# An antibody Fv against a Burkholderia DUF2622 protein

The binder covers a helix, the loop that follows it and the edges of nearby strands on a DUF2622 domain-containing protein from Burkholderia. This surface mixes hydrophobic, polar and charged side chains with exposed backbone. All structures and binding outcomes here are predictions, with no affinity measurements behind them.

Target: MARFVVRVELHSATWQDYENLHVRMNAIGLGRKIQGANGVWHDLPPAEYYGEGDVSRDDVLAGVKAVAEKVKTSFSVLVTESVTSAWYNLPLSK

Starting design: VH: QVQLQQSGPEVVKPGASVKMSCKASGYTFTDSLMHWVRQKPGQGLDWIGYILPRSGVTDYDEKFKGKATLTSDTSTSTAYMELSSLRSEDTAVYYCARKPYDDPRYKYLDYWGQGTLVTVSS VL: DIVMTQSPDSLAVSLGERVTMNCKSSQSLYLPLLQNYLLAWYQQKPGQSPKLLIYWASTRASGVPDRFSGSGSGTDFTLTISSVQAEDVAVYYCQQLGDEATFGGGTKLEIK

The predicted pose of the binder on its target:
């Protein structure tokens, strides 16, 4: 099962555009939270998303492009297939 | 103990508008989508749209754009749907239903309100 | 848009019989990041609101009896009731729940 960290930058976008993106990314399995080894959930930085699946990196990219196109005509996407993640000072979720 | 309590039945004339409510309890209102579904008499279920109360983000099925307006009030944990320019074919039961949002793995409408009957009659 | 087609429109069976009903989508319902199908089944008894029965095509919701099972993949899905009980009289709806939601037309189950 592969792990993915996804960063999306919407060009010339408003806060409302990012809120719309978050809902649409969630709909395809990319949430704004990441779980630590202790089982505790943390909020990811703005416009970062996490998902896991037995799926190729290229298929994840294609899905994210399709979602982002519904929000803005111009955007950038980076999909990283990660082995593991580490962080400092991410807020606890909720 | 999740509950969605919808407002009572409405009888209205053609051309009028109606605003119905869906009061949520037993969960964190801002952390789930609220979906709305129409069921005409003797017919199936017809998706209208959703709202995320935390941000106010909405989306609508194309045939309900301009007909339905979804809003919410986080201080009262209440979602609203306003239907405008009502016609006799808008006579239906209208349901609210919760979709969990925080965890993208939960993609279903797990709790439904009891429905609000709107009758459009001259 | 995704079209959801259910068959048959209605069924009449005896108590204790096995019932199978079908749901077809116009496109695959597979969500790669969840490794599963965004297909749910709802039960609507006469005079009641719909109730979630099955999600992810095959997972029973909490409190749903073991006689209900869901199966299928891609575009073809099936709800099975292994031994029909009197309280199972209802209309059953399938739903895809991706970016938008789309319901099938329903299958009405009756006891003869």
């Amino acid at each position: 099962m592969a792990r993915f960290v996804v960063r999306v930058e919407l060009h010339s976008a408003t806060w409302q555009d990012y809120e719309n993106l978050h809902v649409r990314m969630n709909a395809i399995g990319l949430g704004r939270k990441i779980q630590g080894a202790n089982g505790v959930w943390h909020d990811l930085p703005p416009a970062e998303y996490y998902g896991e699946g037995d799926v190729s990196r290229d298929d994840v990219l294609a899905g994210v492009k399709a979602v982002a196109e519904k929000v803005k005509t111009s955007f950038s996407v980076l999909v990283t297939e990660s082995v593991t993640s580490a962080w400092y000072n991410l807020p606890l979720s909720k | 103990q999740v509950q969605l309590q919808q407002s009572g039945p409405e009888v209205v004339k053609p051309g009028a508008s109606v605003k119905m409510s869906c009061k949520a309890s037993g969960y964190t209102f801002t952390d789930s989508l609220m979906h709305w579904v129409r069921q005409k008499p003797g017919q199936g279920l017809d998706w209208i749209g959703y709202i995320l109360p935390r941000s106010g983000v909405t989306d609508y099925d194309e045939k309900f754009k301009g007909k339905a307006t979804l809003t919410s009030d986080t201080s009262t944990s209440t979602a609203y749907m306003e239907l405008s320019s009502l016609r006799s074919e808008d006579t239906a039961v209208y349901y609210c239903a919760r979709k969990p949002y925080d965890d993208p793995r939960y993609k279903y409408l797990d709790y439904w309100g009891q429905g609000t009957l709107v009758t459009v009659s001259s | 848009d995704i079209v959801m087609t259910q068959s048959p429109d209605s069924l009449a069976v005896s108590l204790g019989e096995r019932v199978t009903m079908n749901c077809k989508s116009s496109q695959s319902l597979y969500l790669p990041l969840l490794q599963n199908y965004l297909l749910a089944w709802y039960q609507q008894k006469p005079g009641q609101s719909p109730k979630l029965l099955i999600y992810w095509a095959s997972t029973r919701a909490s409190g749903v009896p073991d006689r209900f099972s869901g199966s299928g993949s891609g575009t073809d899905f099936t709800l099975t009731i292994s031994s029909v009980q009197a309280e199972d009289v209802a209309v059953y709806y399938c739903q895809q729940l991706g970016d938008e939601a789309t319901f099938g037309g329903g299958t009405k189950l009756e006891i003869k």

Numbering runs sequentially along each chain, without an antibody numbering scheme. Each variant is built on, and compared with, the best design so far.

## 1. VH Tyr101→Phe

Q: Does this CDR-H3 tyrosine need its hydroxyl?

A: Removing it is predicted to be harmless. The hydrogen bond to the backbone of target His22 goes, but Phe rests against target His22, Val23 and Asn26 and keeps its own backbone bond to Asn26. The hydroxyl seems dispensable. With no gain, Tyr stays.

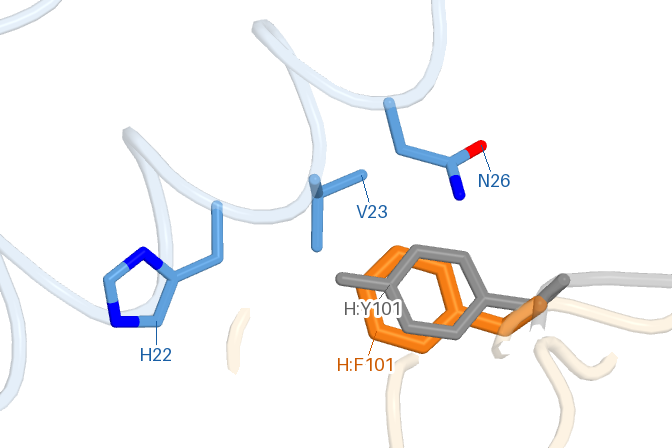
VH Tyr101→Phe beside target His22, Val23 and Asn26, with the old side chain gray, the new one orange and target residues blue. In every panel, a dashed line is a polar contact in that particular model; the description keeps to bonds found in a majority of the models.

## 2. VH Tyr50→Asp

Q: What happens when an acid replaces this CDR-H2 ring?

A: The modelled interface deteriorates. Tyr covers target Val23, whereas Asp makes no lasting contact, and the salt bridge from VH Asp59 to target Arg24 also disappears. A short, charged side chain is probably a poor cover for valine.

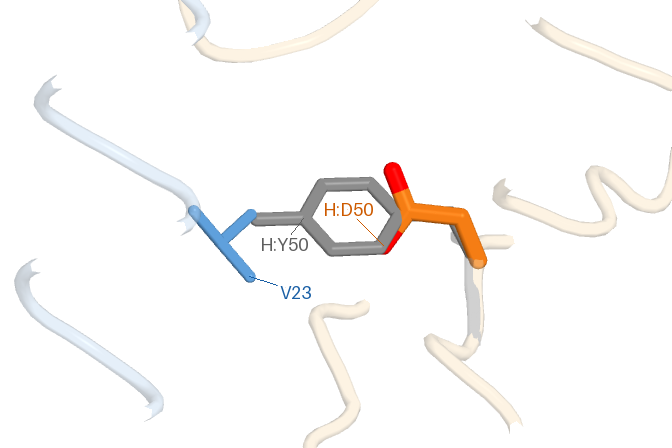
VH Tyr50→Asp near target Val23.

## 3. VH Arg105→Leu

Q: How does leucine fare at this CDR-H3 position?

A: The computed outcome is neutral. Neither side chain touches the target consistently here, which may explain why. VH Ser55 gains a backbone hydrogen bond to target Gln16 without evident benefit, and Arg remains.

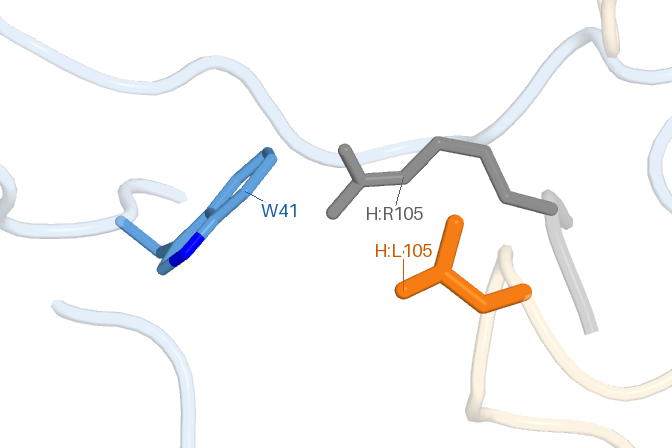
VH Arg105→Leu with target Trp41.

## 4. VH Val57→His, VL Leu33→Asp, VL Gln35→Glu

Q: What follows from a histidine in CDR-H2 and two acids in CDR-L1?

A: The combination is predicted to be very harmful, and no reliable binding arrangement emerges. Originally, VH Val57 meets target Glu19 and Asn20, VL Gln35 meets target Gly53, and VL Leu33 nestles among target Phe4, Gly29, Leu30, Val55 and Val60. Burying a charge in that hydrophobic patch could be costly, but no single mutation can be blamed.

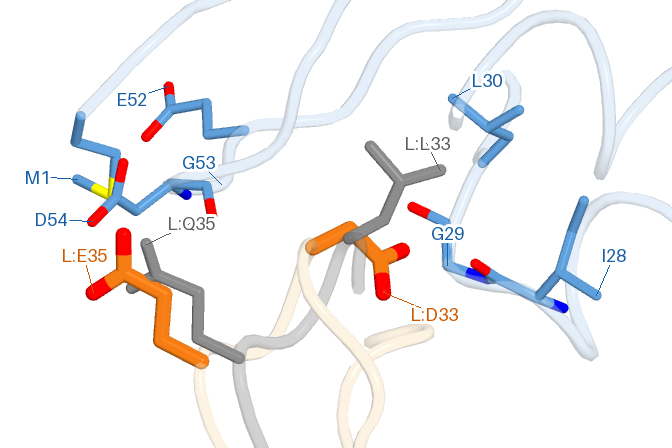
VL Leu33→Asp and Gln35→Glu, laid onto the earlier pose, near target Ile28 to Leu30 and Glu52 to Asp54.

## 5. VH Tyr50→Trp

Q: What does a larger ring do here?

A: It is expected neither to help nor to hurt. Trp covers target Val23 as Tyr does. Nearby, VH Arg54 gains a salt bridge to target Glu19, while VH Val57 trades that glutamate for Gln16. Either aromatic ring appears adequate, so Tyr is retained.

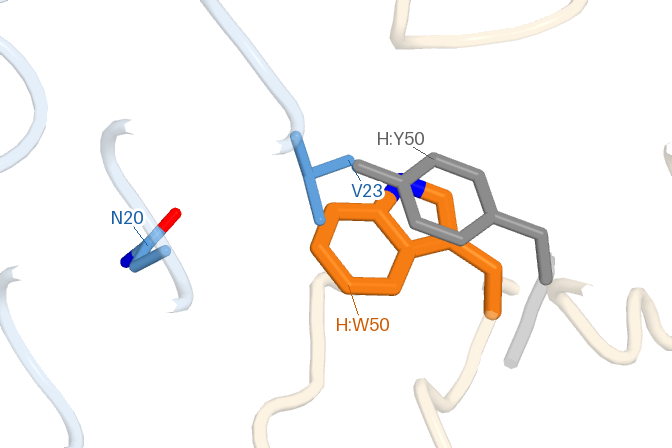
VH Tyr50→Trp beside target Asn20 and Val23.

## 6. VH Lys107→Gln

Q: What if a neutral amide replaces this CDR-H3 lysine?

A: The modelled interface improves. Lys hydrogen-bonds to both the side chain and backbone of target Asn26 and touches Ala27; Gln keeps only the bond to the backbone. Elsewhere, VH Leu33 reaches target Val23, VH Tyr101 settles against target His22, and VH Arg54 pairs with target Glu19. The contacts alone do not explain the gain, but an amide may be cheaper to shield from water than a charge. Gln107 is carried forward.

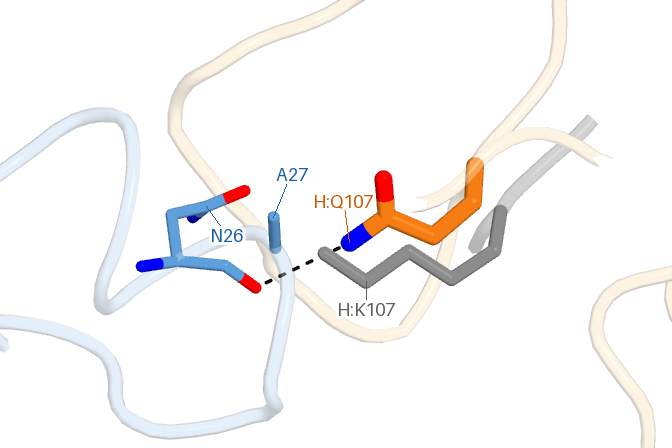
VH Lys107→Gln beside target Asn26 and Ala27.

## 7. VH Lys99→Gln, VH Tyr101→Arg, VL Pro32→Ala

Q: How do these mutations in CDR-H3 and CDR-L1 work together?

A: The set is computed to be favorable. VH Arg101 gives up the tyrosine's contacts with the target helix and hydrogen-bonds to the backbone of target Lys94. VH Gln99 loses the lysine's faint contact with target Asn26. VL Ala32 only grazes target Glu52 to Val55, where Pro rested on Val55.

Meanwhile, VH Asp102 exchanges its salt bridge with target Lys33 for a hydrogen bond to Asn26. VH Pro104 reaches target Leu30, and VH Gln107 lies closer against target Asn26. CDR-H3 may fit better overall, though the credit cannot be divided. All three mutations enter the best design so far.

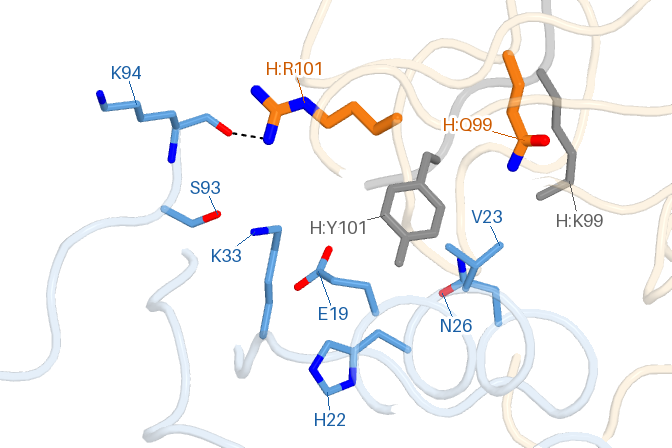
VH Tyr101→Arg and Lys99→Gln with target residues including His22, Val23, Asn26 and Lys94.

## 8. VL Leu38→Ile

Q: Does side-chain branching matter at this CDR-L1 position?

A: The swap is predicted to be harmless. Neither isomer makes sustained contact with the target, so there is presumably little to change. Leu stays.

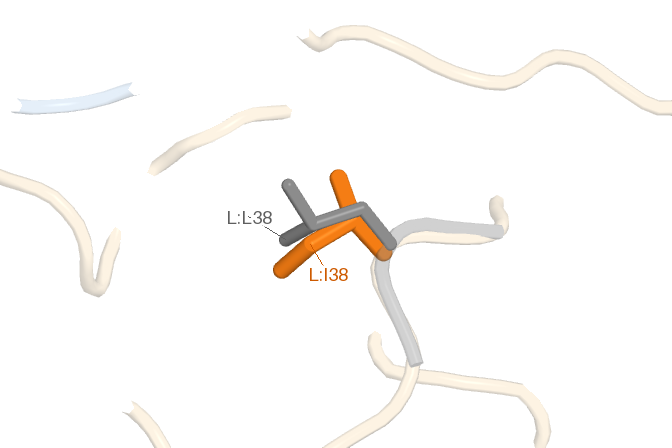
VL Leu38→Ile, with no target residue close enough to draw.

## 9. VH Leu33→Ala

Q: What comes of shortening this CDR-H1 side chain?

A: This is expected to hurt. Leu only brushes target Val23, and Ala loses even that. VH Gln107 also loosens against target Asn26. A new salt bridge from VH Asp31 to target Lys94 and contact between VH Leu52 and target Val23 do not compensate. The leucine may support neighboring loops more than its light contact suggests.

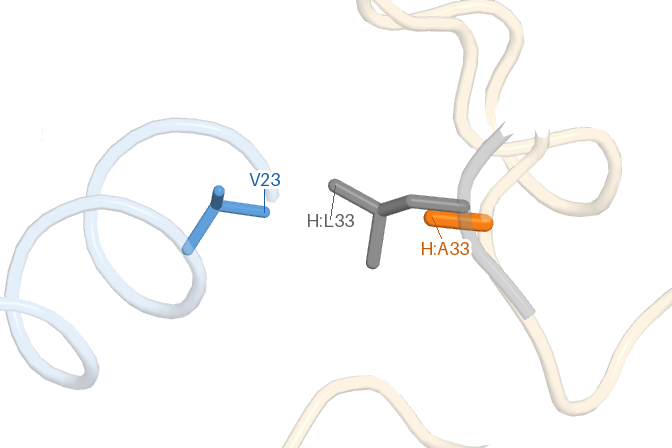
VH Leu33→Ala near target Val23.

## 10. VH Leu33→Gln, VL Leu31→Asn, VL Leu33→Ser

Q: What happens when these leucines become polar?

A: The result is computed to be strongly unfavorable, leaving the binder's placement uncertain. Beforehand, VH Leu33 skims target Val23, VL Leu31 covers target Ala27 to Gly29, and VL Leu33 fills the patch around target Phe4, Ile28, Leu30, Val55 and Val60. Lost hydrophobic packing is a plausible cause, although the individual effects remain unknown.

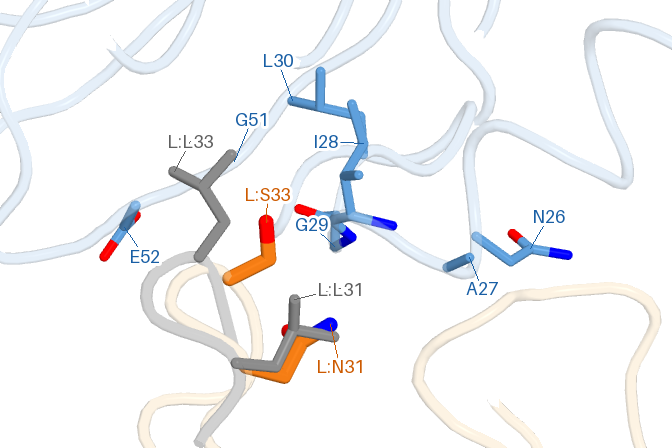
VL Leu33→Ser and Leu31→Asn, laid onto the earlier pose, near target Asn26 to Leu30, Gly51 and Glu52.

## 11. VL Leu33→Ile

Q: How does leucine's isomer fare at this CDR-L1 site?

A: The mutation is predicted to be harmful. Ile keeps target Gly29, Leu30 and Gly51 but loses Phe4, Ile28, Glu52, Val55 and Val60. Because it branches closer to the backbone, it probably cannot reach into the patch as Leu does. Hydrophobicity alone seems insufficient.

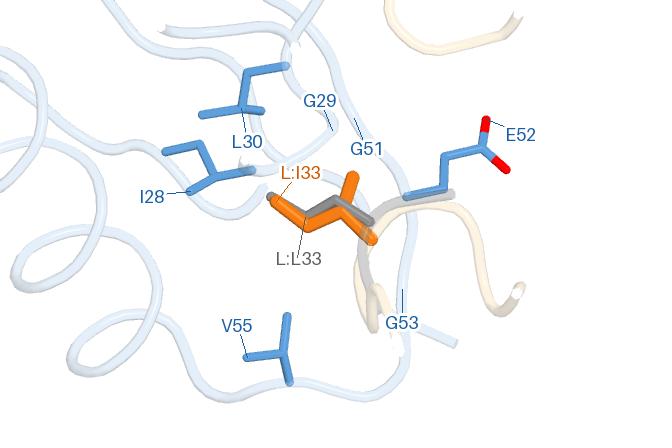
VL Leu33→Ile near target Ile28 to Leu30, Gly51 to Gly53 and Val55.

## 12. VH Pro104→Thr

Q: What does threonine do in place of this CDR-H3 proline?

A: It is computed to be unfavorable. Pro lies along target Asn26, Gly29, Leu30 and Gly31, while Thr retains only Asn26. VH Asp102 loses its hydrogen bond to target Asn26, and VH Arg105 loses the contact it has by now made with target Trp41. A new salt bridge from VH Asp103 to target Lys33 does not offset this. Proline's ring may hold the loop in shape.

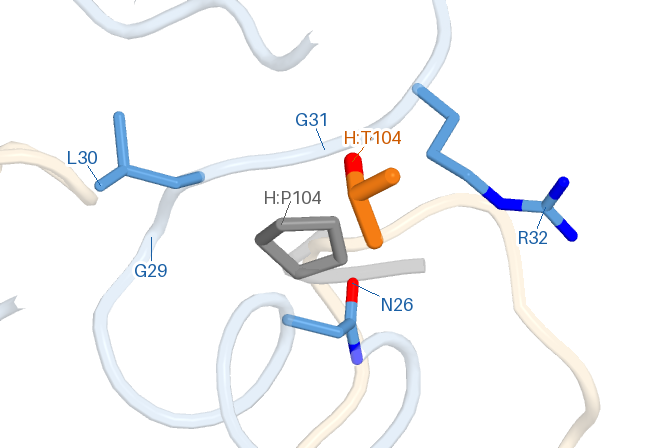
VH Pro104→Thr beside target Asn26 and Gly29 to Arg32.

## 13. VH Pro104→Gln

Q: And a longer polar side chain?

A: The modelled interface deteriorates. Gln touches target Asn26 and Gly29 and adds a backbone hydrogen bond to Asn26, but misses Leu30 and Gly31. VH Asp102 now bonds to target Asn26 through its backbone instead, and VH Arg105 leaves target Trp41. The new bonds apparently cannot replace proline's fit.

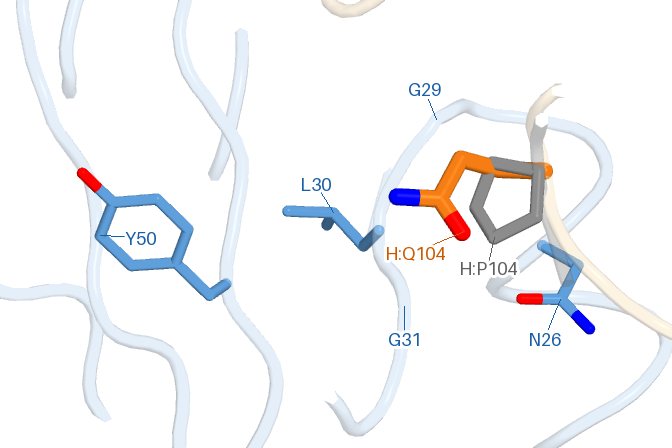
VH Pro104→Gln near target Asn26, Gly29 to Gly31 and Tyr50.

## 14. VL Leu33→Tyr

Q: What does an aromatic ring do at the hydrophobic patch?

A: It is expected to hurt badly. Tyr abandons the leucine's site for target Gly31, Lys33, Trp41 and Tyr50, hydrogen-bonding to the Lys33 backbone. VH Pro104 loses target Leu30, and VH Asp102 ends up near the like charge of target Glu19. The ring is probably too bulky for the original site, shifting the binder.

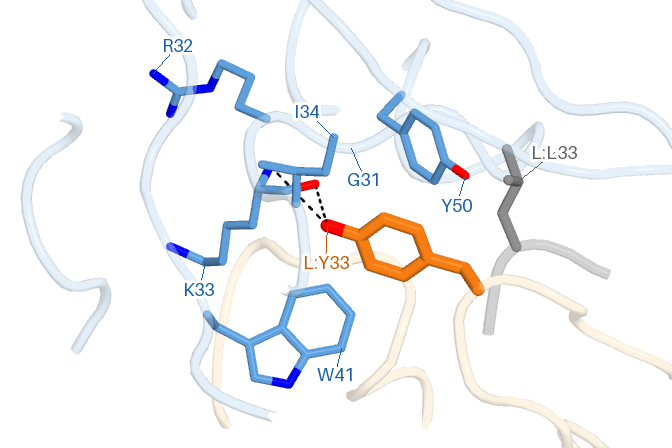
VL Leu33→Tyr, with the old binder laid onto the new pose, near target Gly31 to Ile34, Trp41 and Tyr50.

## 15. VH Pro104→Ile

Q: How does a hydrophobic replacement for the proline fare?

A: The modelled interface deteriorates sharply. Ile touches target Ile28 and Gly29 and forms a backbone-to-backbone bond with Asn26, but Leu30 and Gly31 are lost again. So are the VH Asp102 bond to target Asn26 and the VH Arg105 contact with target Trp41, and VH Ser55 leaves target Trp15. Polar and hydrophobic replacements both fall short, suggesting that proline's shape and rigidity matter.

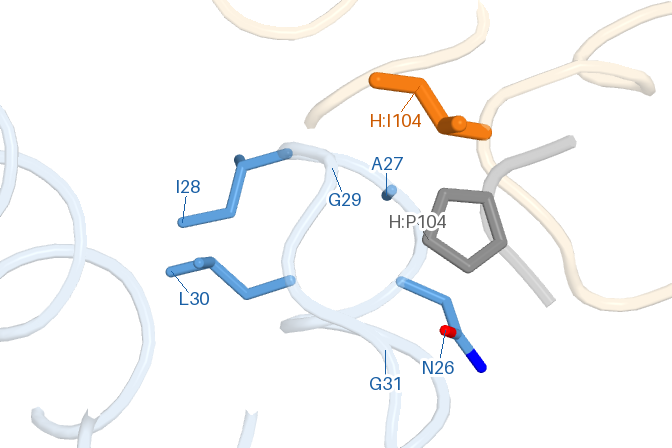
VH Pro104→Ile beside target Asn26 to Gly31.

## What this target wants from a binder

The best design overall is variant 7, carrying VH Lys99→Gln, Tyr101→Arg and Lys107→Gln with VL Pro32→Ala. Its interface is confidently modelled and predicted to be far better than the starting one.

Final design: VH: QVQLQQSGPEVVKPGASVKMSCKASGYTFTDSLMHWVRQKPGQGLDWIGYILPRSGVTDYDEKFKGKATLTSDTSTSTAYMELSSLRSEDTAVYYCARQPRDDPRYQYLDYWGQGTLVTVSS VL: DIVMTQSPDSLAVSLGERVTMNCKSSQSLYLALLQNYLLAWYQQKPGQSPKLLIYWASTRASGVPDRFSGSGSGTDFTLTISSVQAEDVAVYYCQQLGDEATFGGGTKLEIK

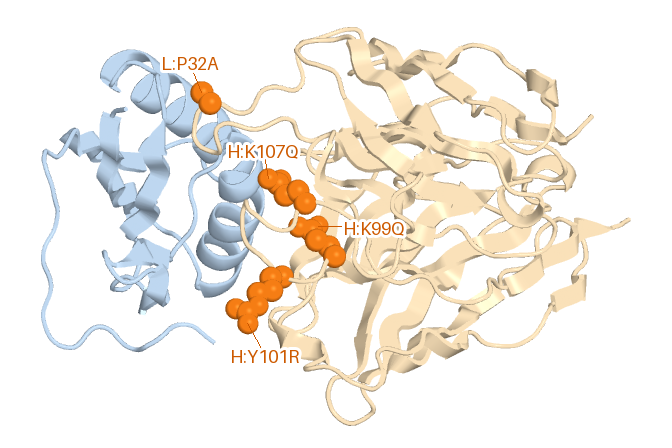
The final complex, with the target pale blue, the binder pale orange and side chains that differ from the start as orange spheres.

The predictions favor leucine at VL 33, fitted among target Phe4, Ile28, Leu30, Val55 and Val60, with VL Leu31 alongside. They favor proline at VH 104 against the target's Gly29 to Gly31 loop, and glutamine over lysine at VH 107 beside target Asn26. Near target Val23, they prefer an aromatic ring at VH 50 and leucine over alanine at VH 33.

VH Gln99, VH Arg101 and VL Ala32 are supported only as a set. Salt bridges from VH Asp59 to target Arg24, and from VL Asp99 to target Arg24 and Lys70, persist in the final model but are not tested directly.

The predictions argue against making the CDR-L1 contact leucines polar, changing the shape of VL Leu33, replacing VH Pro104 or putting an acid at VH 50. An extra hydrogen bond or salt bridge is not expected to make up for lost close packing on this surface.